Engineer: The target is a DUF4352 domain-containing protein from Thermoleophilia: MALRNRTLAACALALTLAATLTACGSDHHDLGVEEPAREGLSIEIGGLNYNVFITRQLNLAITPDKAYYEGPPAEPGNTLYGVFILVCNPTEDETILSAADFVVTDNQGEEFEPIELPEENAFAYNQRELTPGECIPQDGSVAQQGPTAGSMLLFDFPLENTENRPLVLEVTSPGTDDHPAETKSFFLDL

The starting design is a 64-residue minibinder: DIIDIIYYIWYRIEILYAQFRRQYYRRREDGDGDDDDDDYYYYYMYYLYRYLRDIYRYLIRLLQ

How does it sit?

Analyst: Every structure and outcome here is computed, not measured. The binder uses two helices. Along the first, Tyr11, Glu14 and Ala18 lie against a target strand running from Phe53 to Arg56, while the binder's Arg21, Tyr24, Tyr25 and Arg28 meet target loops around Glu39 and Leu31. The second helix also covers target Leu31, and its Arg53, Asp54, Arg57 and Arg61 face the target's Glu163, Arg165 and C-terminus. Each trial is compared with the template, the best design so far.

Engineer: What does R28I do, late in the first helix?

Analyst: Expected binding is about the same, so the template stays. Arg28 lies against target Leu31 and hydrogen-bonds to its backbone. Isoleucine cannot make that bond and only grazes the leucine, and the binder's Asp4 also leaves target Ile62. These contacts seem dispensable.

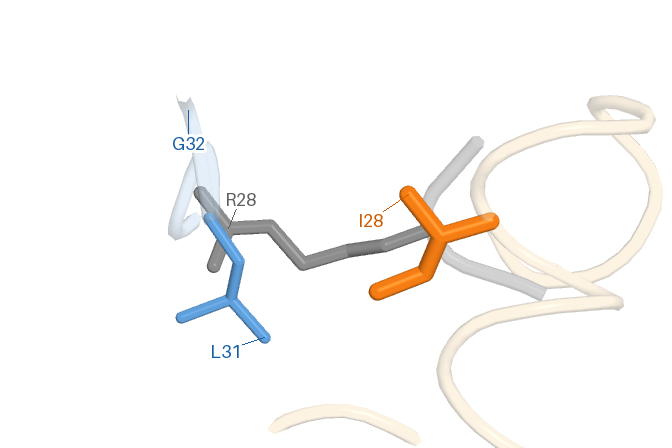
R28I beside target Leu31 and Gly32, with the old side chain gray, the new one orange and target residues blue. Here and below, any dashes link polar atoms that lie close in one sampled model; some don't hold up in repeat predictions, and the text doesn't count them.

Engineer: How about I15R/A18S in the first helix, with R61I in the second?

Analyst: That is expected to be a much weaker binder, and no reliable pose emerges. In the template, Ile15 rests on target Pro147, Ala18 fits against target Phe53 and Ile54, and Arg61 pairs with target Glu163. Making nonpolar contacts polar could hurt, as could removing the salt bridge, but their effects cannot be separated.

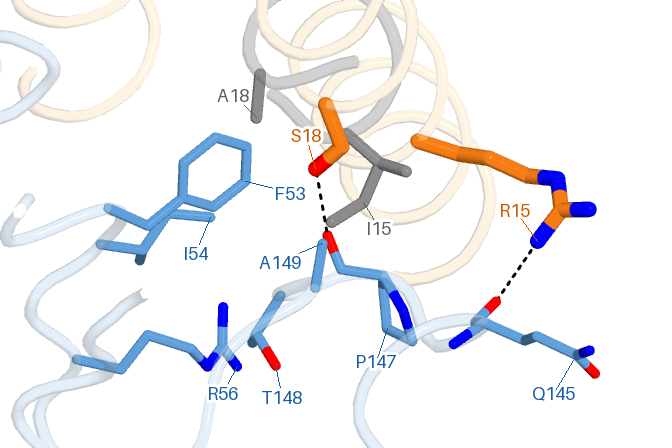
A18S and I15R near target Phe53, Ile54 and Pro147.

Engineer: And Y8I/A18Y/R57E?

Analyst: Again the prediction is a much weaker binder, with no trustworthy placement. Tyr8, early in the first helix, has no consistent target contact to lose. Tyrosine may be too bulky for Ala18's place against the target strand, and glutamate reverses the charge of Arg57, which hydrogen-bonds to target Tyr81 and lies on target Leu190. No single substitution can be blamed.

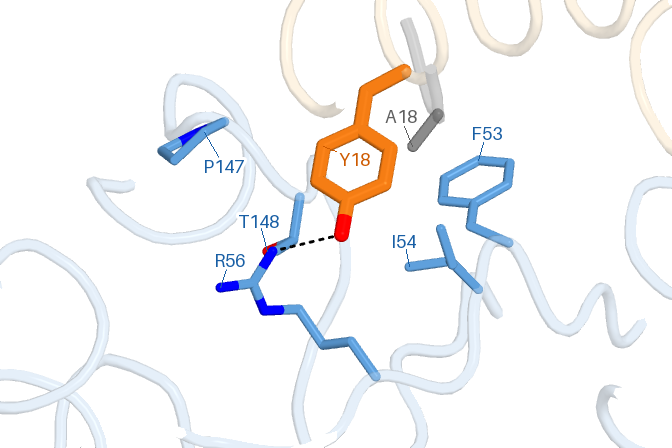
A18Y beside target Phe53 and Ile54.

Engineer: What happens with Y47E, midway along the second helix?

Analyst: It is expected to be a stronger binder and becomes the template. Tyr47 hydrogen-bonds to the backbone of target Asp27, whereas glutamate merely brushes target Ser26. Farther along, the binder's Arg57 gains hydrogen bonds to target Thr162. Removing the ring may let the helix settle differently, but the local contacts do not explain the gain.

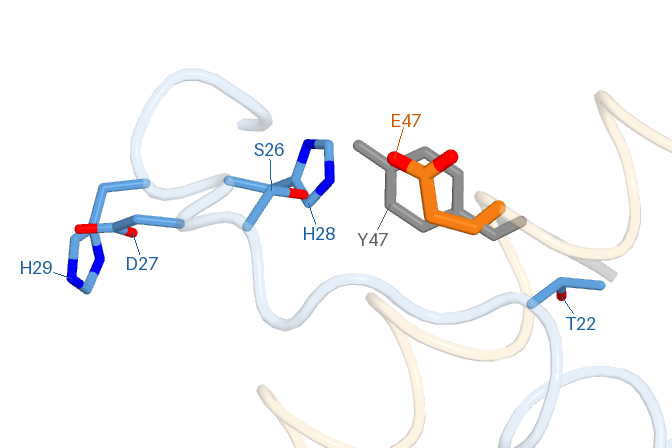
Y47E near target Ser26, Asp27 and His28.

Engineer: What about R57I, farther along that helix?

Analyst: A weaker binder is expected, so it is dropped. Arg57 hydrogen-bonds to target Thr162 and the backbone of target Leu190. Isoleucine offers no such bonds and hardly reaches target Arg165. Arginine's bonds apparently outweigh any repulsion from that nearby positive charge.

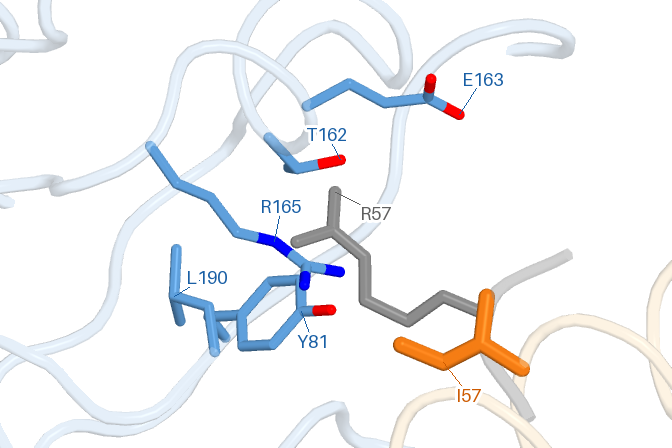
R57I among target Thr162, Arg165 and Leu190.

Engineer: And R21Q, in the first helix?

Analyst: This variant is expected to be a far weaker binder, and its position on the target is unresolved. Arg21 forms salt bridges with target Glu39 and Asp189, hydrogen-bonds to the backbones of target Glu39 and Phe53, and lies against target Gly40. Glutamine is shorter and neutral, so it probably cannot tie these separate segments together.

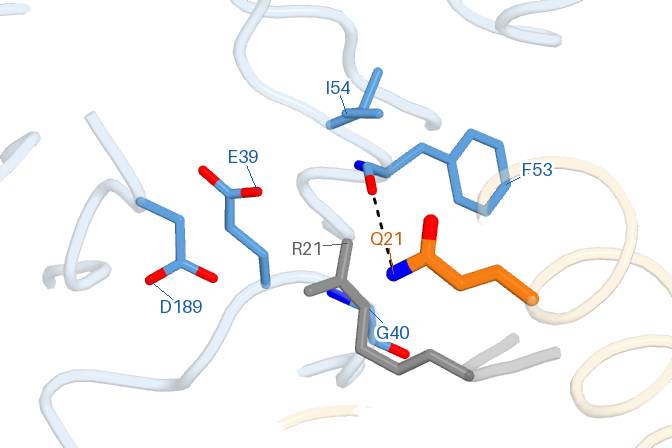
R21Q near target Glu39, Phe53 and Asp189.

Engineer: How does R57V fare?

Analyst: It is expected to be a much weaker binder than the template, with no dependable pose. Like isoleucine, valine cannot replace Arg57's hydrogen bonds to target Thr162 and Leu190. It is shorter still and suits helices poorly, though the contacts do not show why it fares worse.

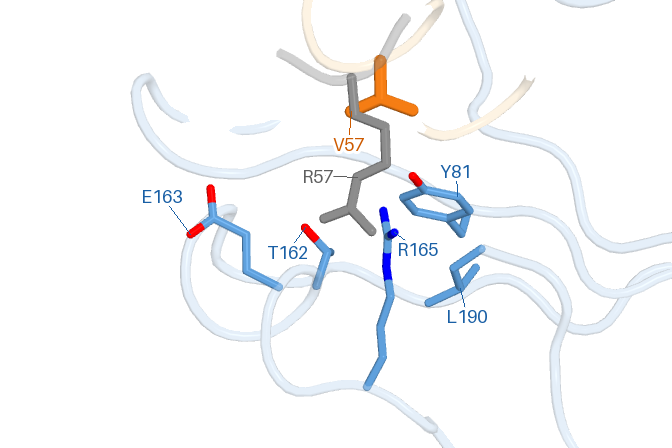
R57V near target Thr162, Arg165 and Leu190.

Engineer: What does Y25T do in the first helix?

Analyst: A far weaker binder is predicted, without a convincing complex. Tyr25 covers target Gly40 and Leu41. Glycine leaves the backbone accessible to a flat ring, and small, branched threonine probably cannot cover that surface.

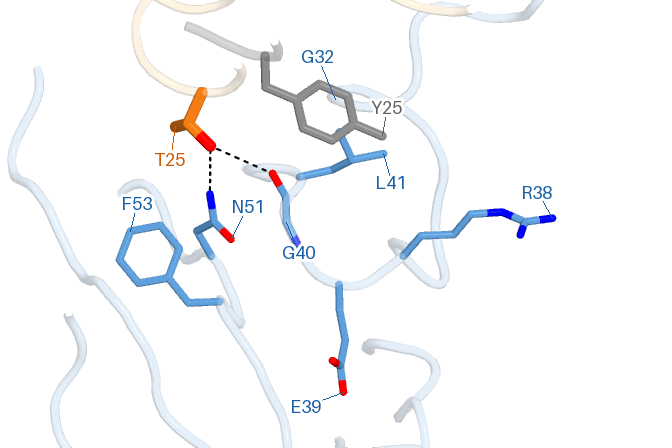
Y25T beside target Gly40 and Leu41.

Engineer: And Q19R, in the same helix?

Analyst: The prediction is a stronger binder, so Arg19 joins Glu47 in the template. Gln19 makes no lasting target contact, and arginine only skims target Phe53 and Pro147. However, the binder's Arg22, one turn away, now hydrogen-bonds to the backbone of target Gly40 and rests against that residue and target Asn51. The benefit may be indirect.

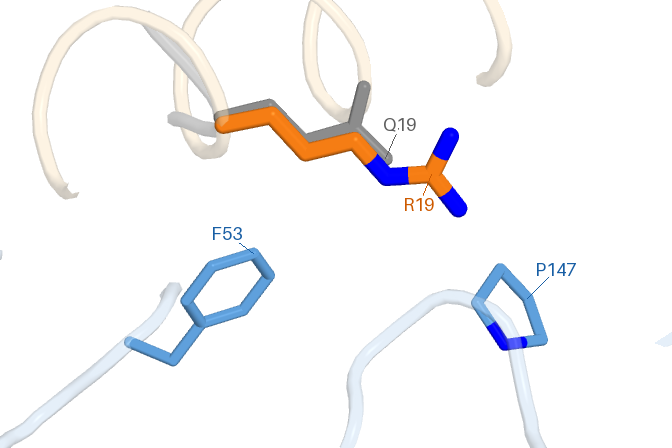
Q19R near target Phe53 and Pro147.

Engineer: What about Y11L, earlier in that helix?

Analyst: That one is expected to be a weaker binder and is set aside. Tyr11 nestles against target Arg56, Pro64 and Pro147. Leucine only grazes target Arg56, Thr63 and Pro64, and the binder's Asp4 loses target Ile62. In this template, the ring seems to span the patch better.

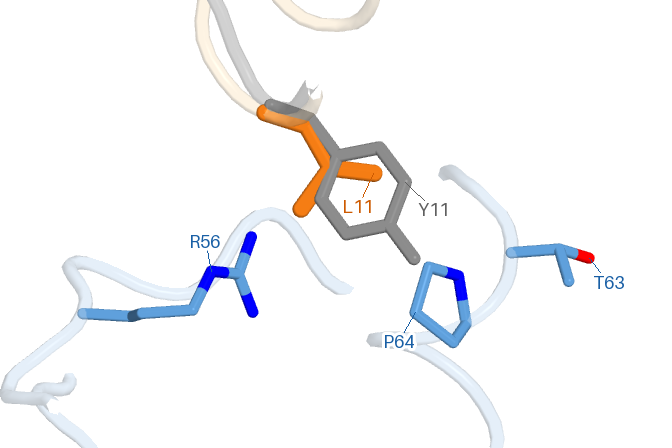
Y11L near target Arg56, Thr63 and Pro64, with the old binder laid onto the new pose.

Engineer: Suppose D4E/Y11F/Y43E go in together, involving both helices.

Analyst: The result is expected to be a stronger binder, and all three carry forward. Phe11 keeps tyrosine's packing against target Arg56, Pro64 and Pro147. Glu43 gives up Tyr43's contact with target Ser26 but stays on target Leu31 and forms a salt bridge with target Arg38, which loses its hydrogen bond from the binder's Tyr46. Glu4 lacks Asp4's hydrogen bond to target Asn59 and scarcely meets target Ile62. The salt bridge is a plausible contributor, but the credit belongs to the set.

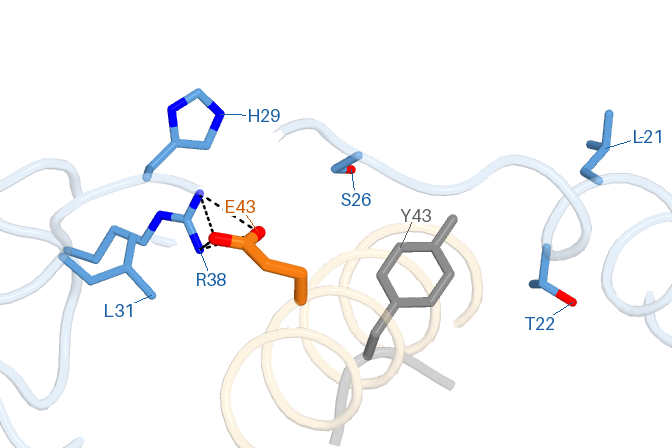
Y43E near target Ser26, Leu31 and Arg38.

Engineer: How about R21T/Y25L/Y46F?

Analyst: It is expected to be a much weaker binder, and no credible pose is found. Threonine cannot form Arg21's salt bridges to target Glu39 and Asp189, and leucine removes the ring over target Gly40 and Leu41. Phenylalanine only takes the hydroxyl from Tyr46, which lies against target Arg38. The outcome fits the earlier sensitivity at binder positions 21 and 25 without isolating either.

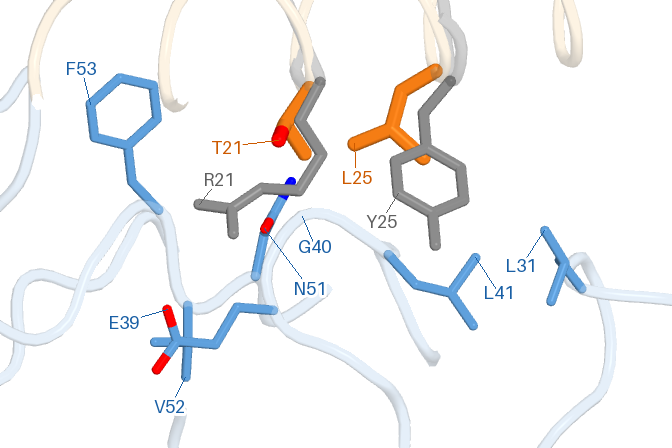
Y25L and R21T near target Glu39, Gly40 and Leu41, with the variant laid onto the earlier design's pose.

Engineer: And I15V/E47G/R53K?

Analyst: Here a weaker binder is expected, so the template stands. Val15 still rests on target Pro147, and neither glutamate nor glycine at binder position 47 holds a target contact. Arg53 hydrogen-bonds to the backbone of target Leu190, near target Arg165, while lysine bonds to the backbones of target Thr55 and Asp189 instead. The pose shifts, with the binder's Tyr42 leaving target Leu31 and its Arg50 approaching the like-charged target Arg165. Glycine may also loosen the second helix, but the cause is uncertain.

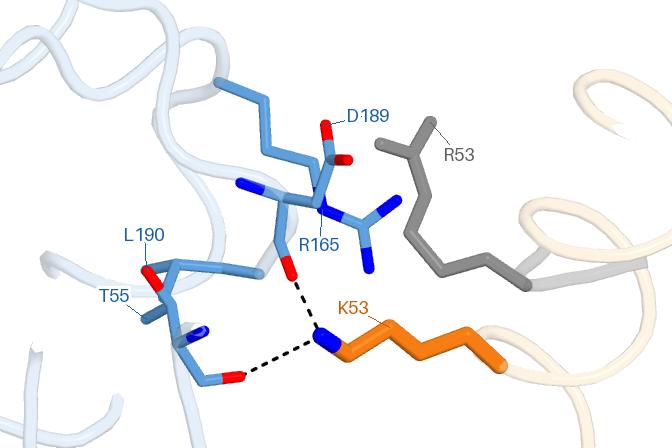
R53K among target Thr55, Arg165, Asp189 and Leu190.

Engineer: What comes of R21H/E29Y/L63H?

Analyst: The prediction is a far weaker binder with no reliable placement. Glu29, late in the first helix, only brushes target Ser42, and Leu63, at the end of the second, has no regular target partner. That makes position 21 the likeliest cause: histidine is short and mostly neutral, a poor substitute for arginine between target Glu39 and Asp189.

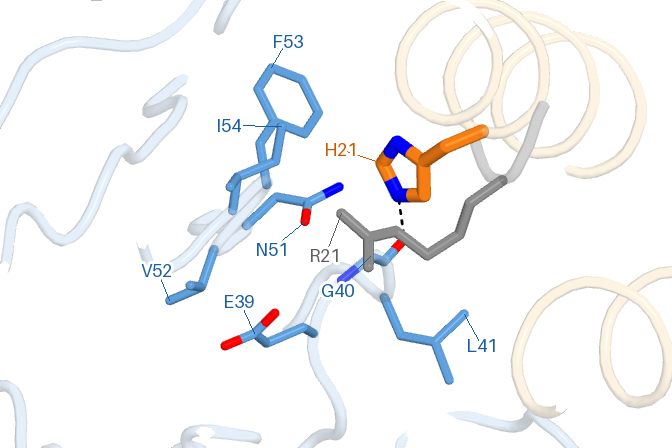
R21H near target Glu39, Gly40 and Phe53.

Engineer: What about R28I/Y46R/Y51W?

Analyst: Predicted binding is essentially unchanged, and the template is kept. Ile28 lies on target Leu31 as arginine does. Arg46 replaces tyrosine's packing on target Arg38 with a like charge, and neither ring at position 51, in the second helix, engages the target. The binder's Arg19, Tyr25 and Glu29 gain packing on target Phe53, Leu31 and Leu41 respectively, while its Asp54 loses a salt bridge to target Arg165 and its Arg57 a hydrogen bond to target Thr162. Gains and losses may cancel.

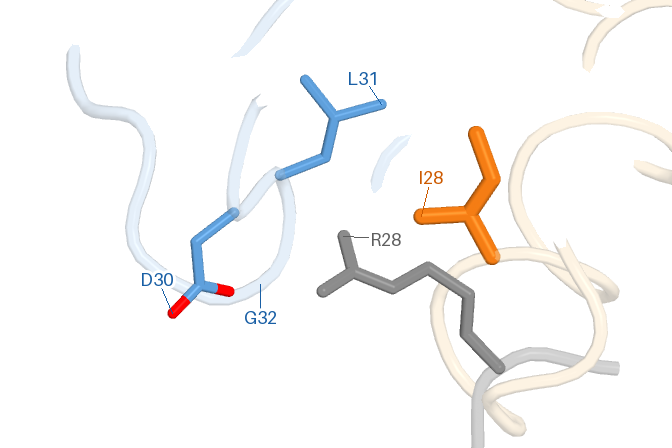
R28I beside target Asp30, Leu31 and Gly32.

Engineer: And F11L/Y44R/L59I?

Analyst: It is expected to be a comparable binder, so these are not adopted. Leu11 keeps target Pro64 but loses the ring's packing on target Arg56 and Pro147. In the second helix, Arg44 skims target Ala23 through Ser26, where tyrosine has no steady contact, and position 59 stays clear of the target. The binder's Glu4 settles on target Ile62, while its Glu43 loses target Leu31. Leucine at position 11 is thus tolerated here, perhaps offset by the other changes.

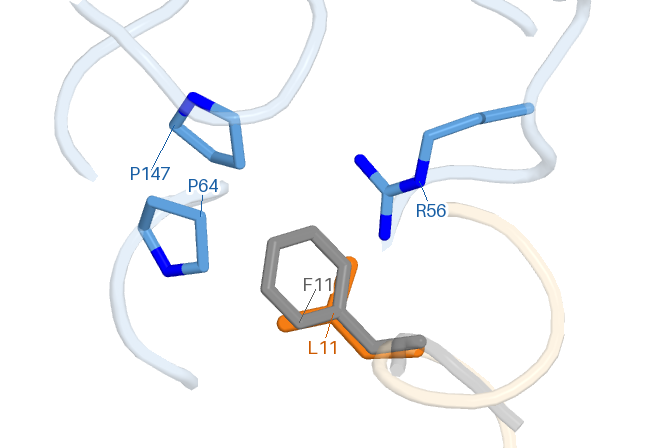
F11L near target Arg56, Pro64 and Pro147.

Engineer: Which design comes out best overall?

Analyst: The one carrying D4E/Y11F/Q19R/Y43E/Y47E, which is expected to be a much stronger binder than the start and has a confidently predicted interface. Its sequence is: DIIEIIYYIWFRIEILYARFRRQYYRRREDGDGDDDDDDYYYEYMYELYRYLRDIYRYLIRLLQ

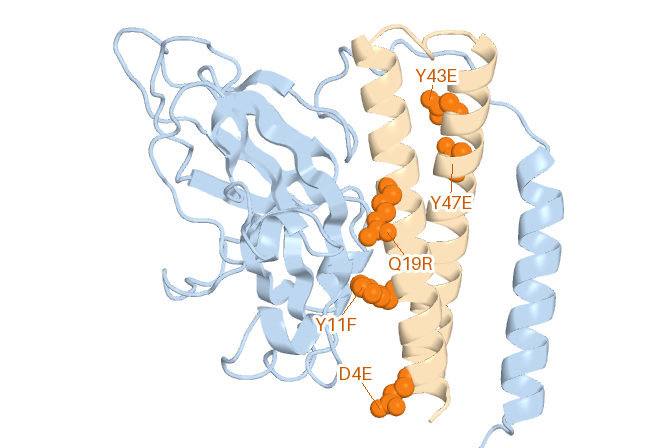
The whole final complex, with the target pale blue, the binder pale orange and side chains that differ from the start as orange spheres.

Engineer: So what does this target want from a binder?

Analyst: The predictions most clearly favor arginine at binder position 21 to bridge target Glu39 and Asp189, tyrosine at 25 over target Gly40 and Leu41, and arginine at 57 to hydrogen-bond with target Thr162 and Leu190. They lean toward an aromatic ring at 11 and, on evidence from combined substitutions only, alanine at 18, a nonpolar side chain at 15 and glutamate at 43 facing target Arg38. Arginine at 19 and glutamate at 47 are favored despite little direct contact, while 28 accepts arginine or isoleucine. They argue against shorter, neutral side chains at 21, losing the ring at 25, and branched nonpolar residues at 57.